# Changing an antibody Fv against an archaeal TPR repeat-containing protein

The target is a TPR repeat-containing protein from Archaea.

Target sequence: MQVYYVNAQELLRKGTELLQAGILEEALSYFEQALLLDQKNADIWNKKGAALRSLGRYDEALECFNKALEIDPADRFAS

Starting Fv, numbered sequentially along each chain: VH: QVQLVQSGAEVKKPGSSVKVSCKASGYTFSRGGTEWVRQAPGQGLEWMGIIILFYGILDYNQRFKGRVTITADESTSTAYMELSSLRSEDTAVYYCARSLLLLAGALDLWGQGTLVTVSS VL: DIVMTQTPLSLSVTPGQPASISCRSSQSLLSKLGYKYLHWYLQKPGQSPQLLIYEVSNRASGVPDRFSGSGSGTDFTLKISRVEAEDVGVYYCMQTPKLPYTFGQGTKLEIK

Backbone model:
Amino acid sequence: MQVYYVNAQELLRKGTELLQAGILEEALSYFEQALLLDQKNADIWNKKGAALRSLGRYDEALECFNKALEIDPADRFAS
Amino acid sequence: QVQLVQSGAEVKKPGSSVKVSCKASGYTFSRGGTEWVRQAPGQGLEWMGIIILFYGILDYNQRFKGRVTITADESTSTAYMELSSLRSEDTAVYYCARSLLLLAGALDLWGQGTLVTVSS
Amino acid sequence: DIVMTQTPLSLSVTPGQPASISCRSSQSLLSKLGYKYLHWYLQKPGQSPQLLIYEVSNRASGVPDRFSGSGSGTDFTLKISRVEAEDVGVYYCMQTPKLPYTFGQGTKLEIK
Repeated sequence: MQVYYVNAQELLRKGTELLQAGILEEALSYFEQALLLDQKNADIWNKKGAALRSLGRYDEALECFNKALEIDPADRFAS
Repeated sequence: QVQLVQSGAEVKKPGSSVKVSCKASGYTFSRGGTEWVRQAPGQGLEWMGIIILFYGILDYNQRFKGRVTITADESTSTAYMELSSLRSEDTAVYYCARSLLLLAGALDLWGQGTLVTVSS
Repeated sequence: DIVMTQTPLSLSVTPGQPASISCRSSQSLLSKLGYKYLHWYLQKPGQSPQLLIYEVSNRASGVPDRFSGSGSGTDFTLKISRVEAEDVGVYYCMQTPKLPYTFGQGTKLEIK
């Protein structure tokens, strides 16, 4: 059995692949796990927001986009 | 200088449609939300829908059951609200307003309002 | 939909006296992320609404400090420490954590 290290960037990458493939609930789960490791990452919040928007959960998506903008007001994806 | 300017008052017959425009100036239009709120004579405020181009958000109050269509044209910084199958109950002043995510969705800027009268 | 209930619906105040308006929501307006999704507007006679208070207690630009907001969860209050003639109009609370966004029914403030 191999124990390996998982970081926020790997979780973000996997979630993004699933998002692009339209596997939205699983993508959301990956972004939520990534946030447990790195809560102050605007890119993860934006990706979570995008997954929620595609699921039709617009209220939750807007809250994620707001959080991303608070973290990085000059973010080239948010501002 | 930051403002929302709406199209003029309209008188419509039942069963027709109206399209109200809302031109924004003085801010980055795509990053602000544009929301539509109506007010029947002597009544309170009723939320109709929201568009935010940058975030790809478009949503409606379901009580209008698909009679409302909200669009926006970034090149002219103009949002539009179209209400179809008009009824006398749709007589109201229609406002556009800007929402900002950093203000938790508060409507910090309002247009002057557009009176739509549906007679008969 | 979240129902917003304002009390009183009408308020008549002697100039210089305080005023208080309550707004109650059918669901909590606080997010798990700590955002406070309750805002107040004033509509003066013949005018469009204008933002007074956002996120429960933050005054909008240009709003005098005699206006203050407080509350949490489902119960919110707008206070005017000393009412002036220019404060006449209808006050609305608004919630924004849940679509469709909804307003209270309004509180008309007038001067005695």

Every structure and outcome here reflects a computed picture of the interface, not a laboratory measurement.

## VL Y37->K

In what direction, if any, would VL Y37->K move predicted binding to the target?

Result: Upward, and this variant becomes the working design. In CDR-L1, VL Y37 hydrogen-bonds to target E63. Lysine lies against the same glutamate and forms a salt bridge with it, while VL Y35 gains a hydrogen bond to the backbone of target K67. Pairing opposite charges probably accounts for the improvement.

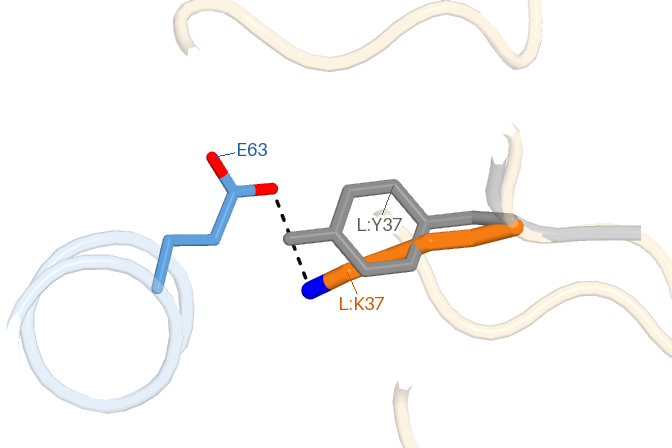
VL Y37->K beside target E63, with the old side chain gray, the new one orange and the target blue. Each close-up shows one of several predicted models, with close polar atoms joined by dashes; only those that persist from model to model count as bonds in the text.

## VL K98->N

Is VL K98->N predicted to be harmful or helpful?

Result: Harmful, apparently, so lysine stays. Both side chains at this CDR-L3 position only graze target D59, and the contacts do not explain the drop. Losing a positive charge near an acidic surface may contribute.

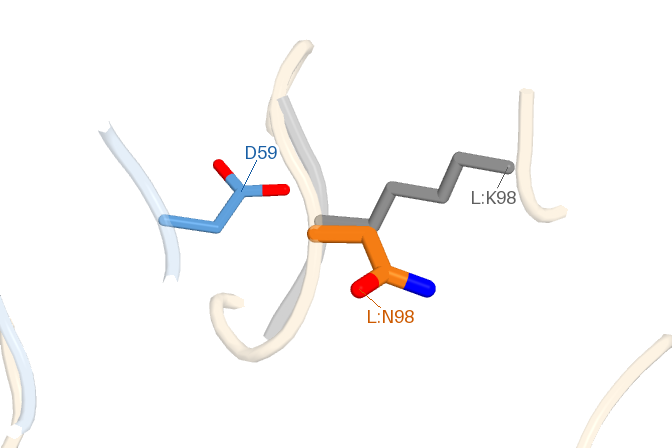
VL K98->N beside target D59.

## VH L102->Y

How does modelled binding shift, if at all, with the VH L102->Y variant?

Result: It doesn't shift appreciably, and leucine is kept. In CDR-H3, VH L102 rests against target L69 and E70, whereas tyrosine lies against target R76 and F77. The new contacts seem to compensate for those given up.

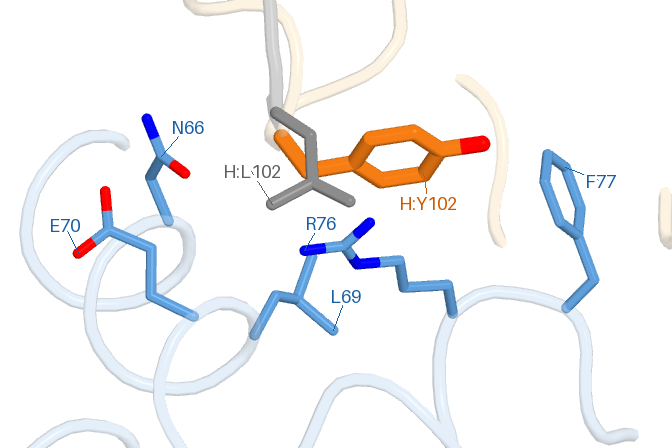
VH L102->Y with target N66, L69, E70, R76 and F77.

## VL L33->M

Relative to the working design, would VL L33->M be expected to raise or lower binding?

Result: Neither; it likely leaves binding about the same and is not adopted. VL L33 in CDR-L1 sits against target W45, E63 and K67. Methionine keeps the first two and exchanges the third for target C64. The two hydrophobic side chains appear to serve about equally well.

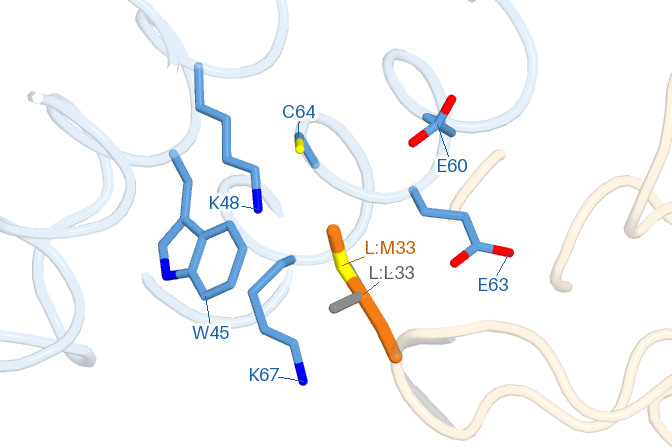
VL L33->M with target W45, E63, C64 and K67.

## VH L101->S

Consider VH L101->S. Does it raise, lower or preserve predicted binding?

Result: Lowers it sharply, so leucine stays. VH L101 in CDR-H3 nestles against target L62, F65 and N66, with a backbone hydrogen bond to that asparagine. The serine variant cannot be placed reliably on the target, so its contacts are unknown. Small, polar serine presumably cannot cover the hydrophobic patch that leucine buries.

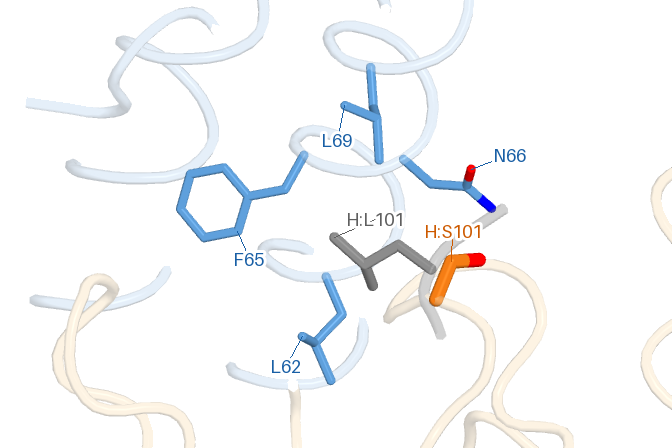
VH L101->S overlaid on the working design's pose, with target L62, F65, N66 and L69.

## VL L33->H

Does VL L33->H give the target a stronger predicted partner than the working design?

Result: No, a roughly equivalent one, and leucine remains. Histidine keeps the contacts with target W45 and E63, loses target K67, and hydrogen-bonds to the glutamate through both backbone and side chain. The added bonds may be offset by the lost contact or the cost of removing water from polar groups.

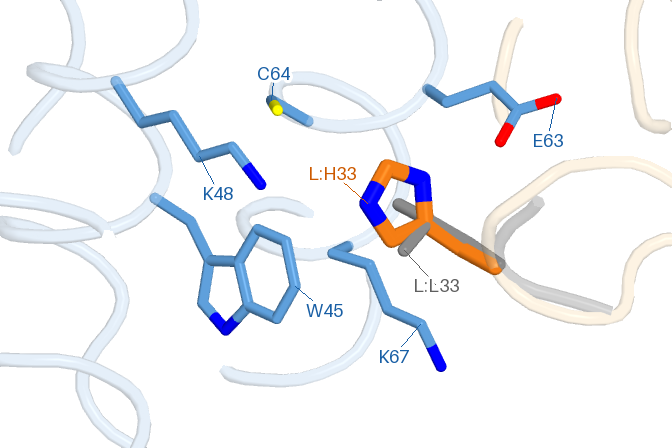
VL L33->H with target W45, E63, C64 and K67.

## VH Y55->M

In what direction, if any, would VH Y55->M move computed binding?

Result: Downward, so tyrosine is retained. At this CDR-H2 position, both residues make a backbone hydrogen bond to target R53 and lean on target F65. These shared contacts leave the loss unexplained, though a rigid aromatic ring may suit the phenylalanine better than flexible methionine does.

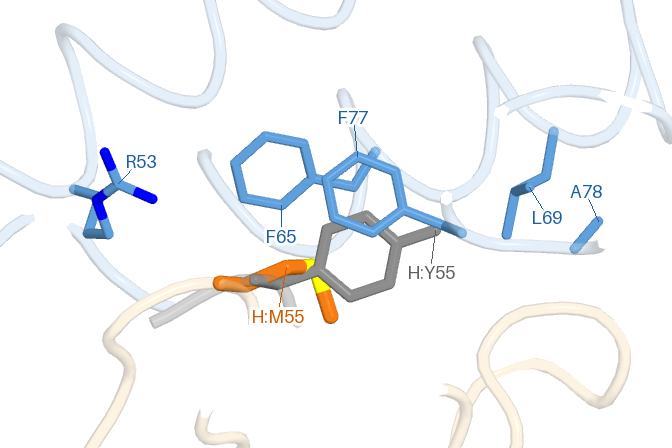
VH Y55->M with target R53, F65, L69, F77 and A78.

## VL L33->R

Is VL L33->R expected to be harmful or helpful?

Result: Very harmful, apparently, and it is discarded. Where leucine meets target W45, E63 and K67, arginine leaves the complex without a dependable arrangement. Since methionine and histidine are tolerated, losing leucine is unlikely to be the problem in itself. Arginine's length, or its full positive charge near target K67, is a more plausible cause.

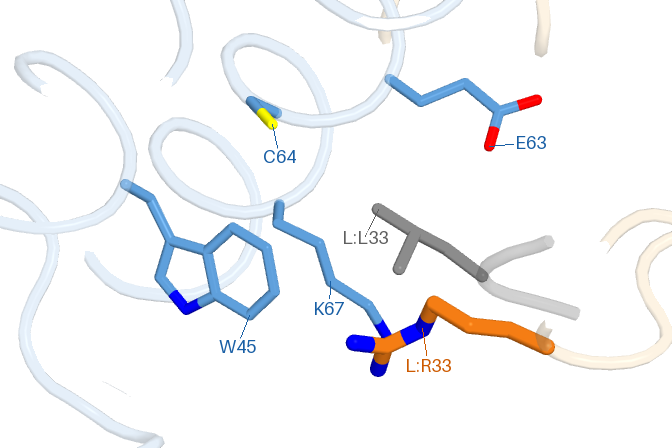
VL L33->R overlaid on the working design's pose, with target W45, E63, C64 and K67.

## VL P97->L

How does predicted binding shift, if at all, with the VL P97->L variant?

Result: It shifts upward, and the change joins VL Y37->K in the working design. Proline in CDR-L3 only brushes target D59, and leucine brushes target D59 and E63. Such faint contacts hardly explain the gain. Proline restricts the backbone, so replacing it may let the loop settle more favorably.

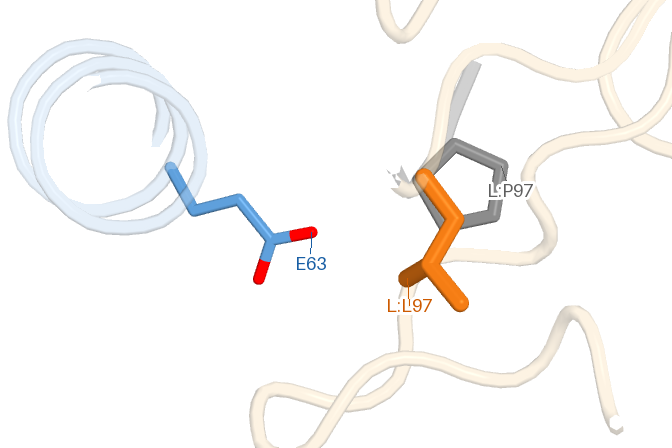
VL P97->L beside target E63.

## VL Y35->D

Relative to the working design, would VL Y35->D be expected to raise or lower binding?

Result: Lower it, most likely by a wide margin, so tyrosine stays. VL Y35 in CDR-L1 spans target E63, N66, K67 and E70, hydrogen-bonding to E70 and the K67 backbone. Aspartate instead hydrogen-bonds to target N66 and brings a negative charge close to both glutamates. VL L33 also loses touch with target K67. Charge repulsion probably compounds the loss of the ring's broad contact.

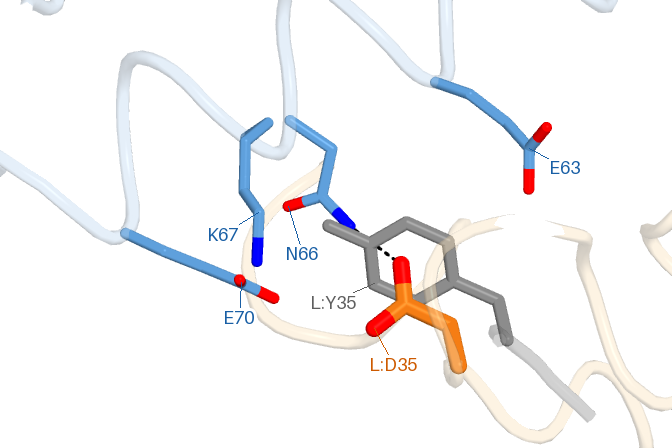
VL Y35->D with target E63, N66, K67 and E70.

## VL L97->R

Consider VL L97->R. Does it raise, lower or preserve modelled binding?

Result: Roughly preserves it, and leucine is kept. Of leucine's glancing contacts with target D59 and E63, arginine retains only the first. Elsewhere, VH L102 picks up target R76, while VH F54 loses target A78. That such different side chains fare alike suggests the earlier gain here comes from removing proline.

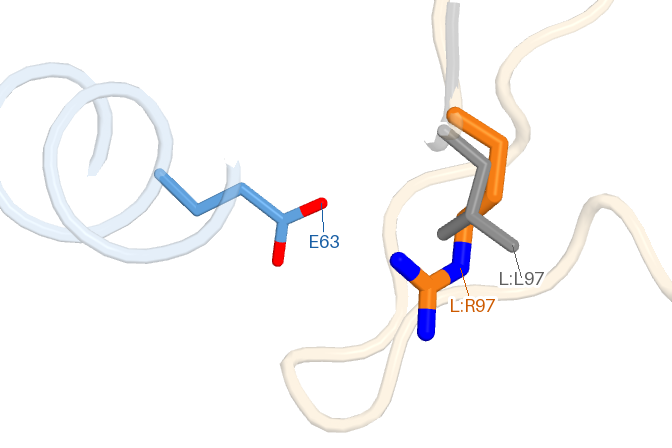
VL L97->R beside target E63.

## VL L99->W

Is VL L99->W predicted to give the target a stronger partner than the working design?

Result: No, a weaker one, so it is set aside. VL L99 in CDR-L3 rests on target Y58 and D59 and makes a backbone hydrogen bond to that aspartate. Tryptophan reaches target Y58 and L62 but loses both links to target D59. Its bulk may push the loop out of hydrogen-bonding range.

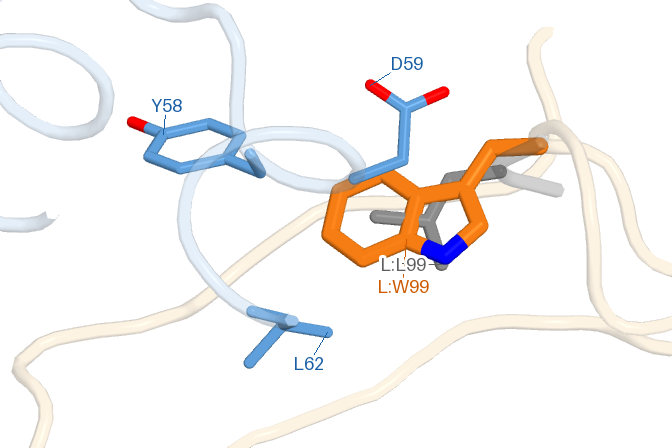
VL L99->W with target Y58, D59 and L62.

## VL Y35->R

In what direction, if any, would VL Y35->R move predicted binding?

Result: Downward, and tyrosine again remains. Arginine forms a salt bridge with target E70 and a hydrogen bond to target N66, but gives up tyrosine's packing along the helix and its bond to the target K67 backbone. VL K37 also stops packing against target E63. The drop is milder than with aspartate, suggesting that a complementary charge helps but cannot replace the ring.

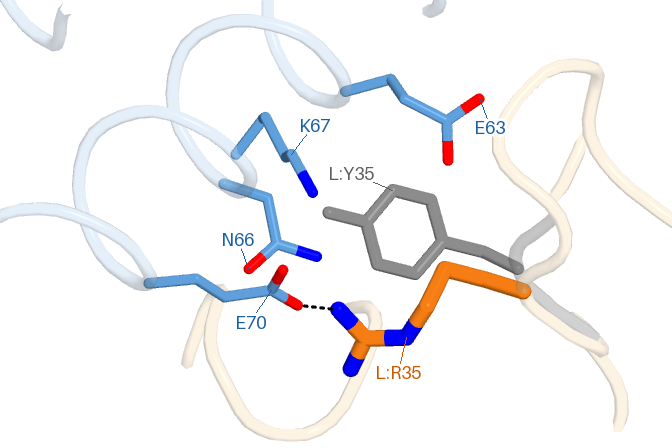
VL Y35->R with target E63, N66, K67 and E70.

## VH L100->Q

Is VH L100->Q harmful or helpful to computed binding?

Result: Helpful, apparently, and it enters the working design. Neither residue at this CDR-H3 position touches the target consistently, so direct contacts offer no explanation. Glutamine might influence the loop that presents VH L101 and VH L102.

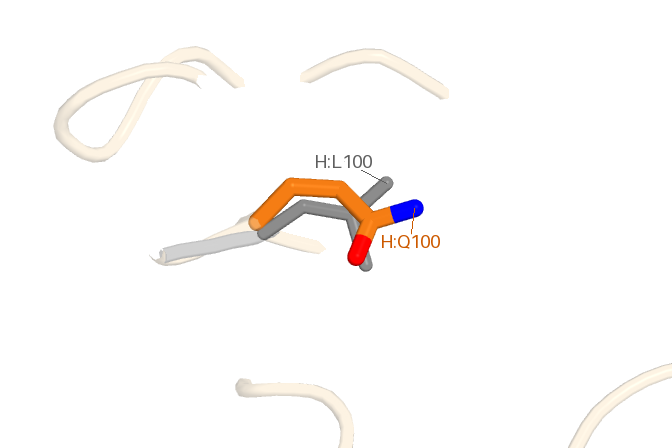
Close-up of VH L100->Q, with no target residue near enough to draw.

## VL K37->N

How does expected binding shift, if at all, with the VL K37->N variant?

Result: It shifts downward, so lysine stays. Short, neutral asparagine scarcely reaches target E63, losing both the packing and the salt bridge. Three other contacts also disappear: the VH R31 hydrogen bond to the target A74 backbone, VH F54 against target A78, and the VH Y55 hydrogen bond to target D75. The salt bridge may therefore help seat the whole Fv.

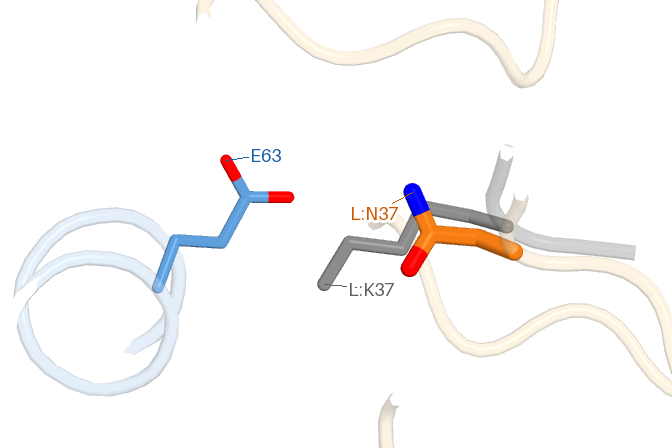
VL K37->N beside target E63.

## VL Y37->K, VL P97->L and VH L100->Q together

The best design carries these three changes. It is predicted to bind far better than the starting Fv, and its interface is modelled with confidence.

Final sequence: VH: QVQLVQSGAEVKKPGSSVKVSCKASGYTFSRGGTEWVRQAPGQGLEWMGIIILFYGILDYNQRFKGRVTITADESTSTAYMELSSLRSEDTAVYYCARSQLLLAGALDLWGQGTLVTVSS VL: DIVMTQTPLSLSVTPGQPASISCRSSQSLLSKLGYKKLHWYLQKPGQSPQLLIYEVSNRASGVPDRFSGSGSGTDFTLKISRVEAEDVGVYYCMQTLKLPYTFGQGTKLEIK

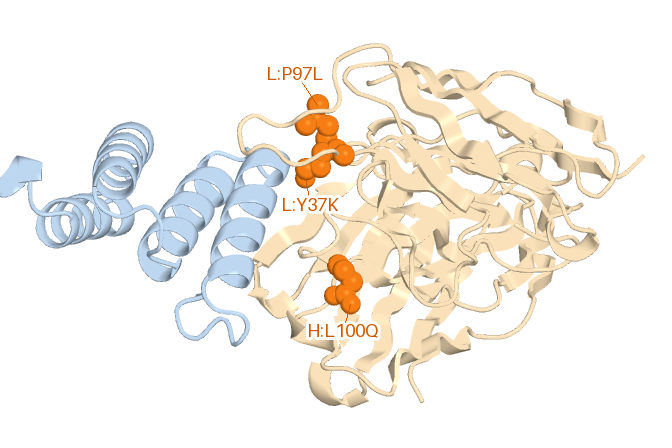
The final complex, with the target pale blue, the binder pale orange and the side chains that differ from the start as orange spheres.

## What this target wants from a binder

The predictions favor hydrophobic cover for the target's helical face around L62, F65 and L69, with leucine at VH 101 as the apparent anchor and tyrosine at VH 55 alongside it. At VL 99, leucine suits target Y58 and D59. VH I57 and VL S31 also contact the target, but no variant tests them.

Around target E63 and E70, the predictions favor lysine at VL 37 for a salt bridge and tyrosine at VL 35 for combined packing and hydrogen bonding. Outside the main contacts, they prefer lysine at VL 98, glutamine at VH 100, and leucine or arginine over proline at VL 97. There is some freedom at VL 33, which accepts leucine, methionine or histidine, and at VH 102, which accepts leucine or tyrosine.

The predictions most strongly disfavor small, polar serine at VH 101, acidic aspartate at VL 35 and arginine at VL 33. They also disfavor bulky tryptophan at VL 99, methionine at VH 55, asparagine at VL 37 or VL 98, and trading the VL Y35 ring for arginine's salt bridge.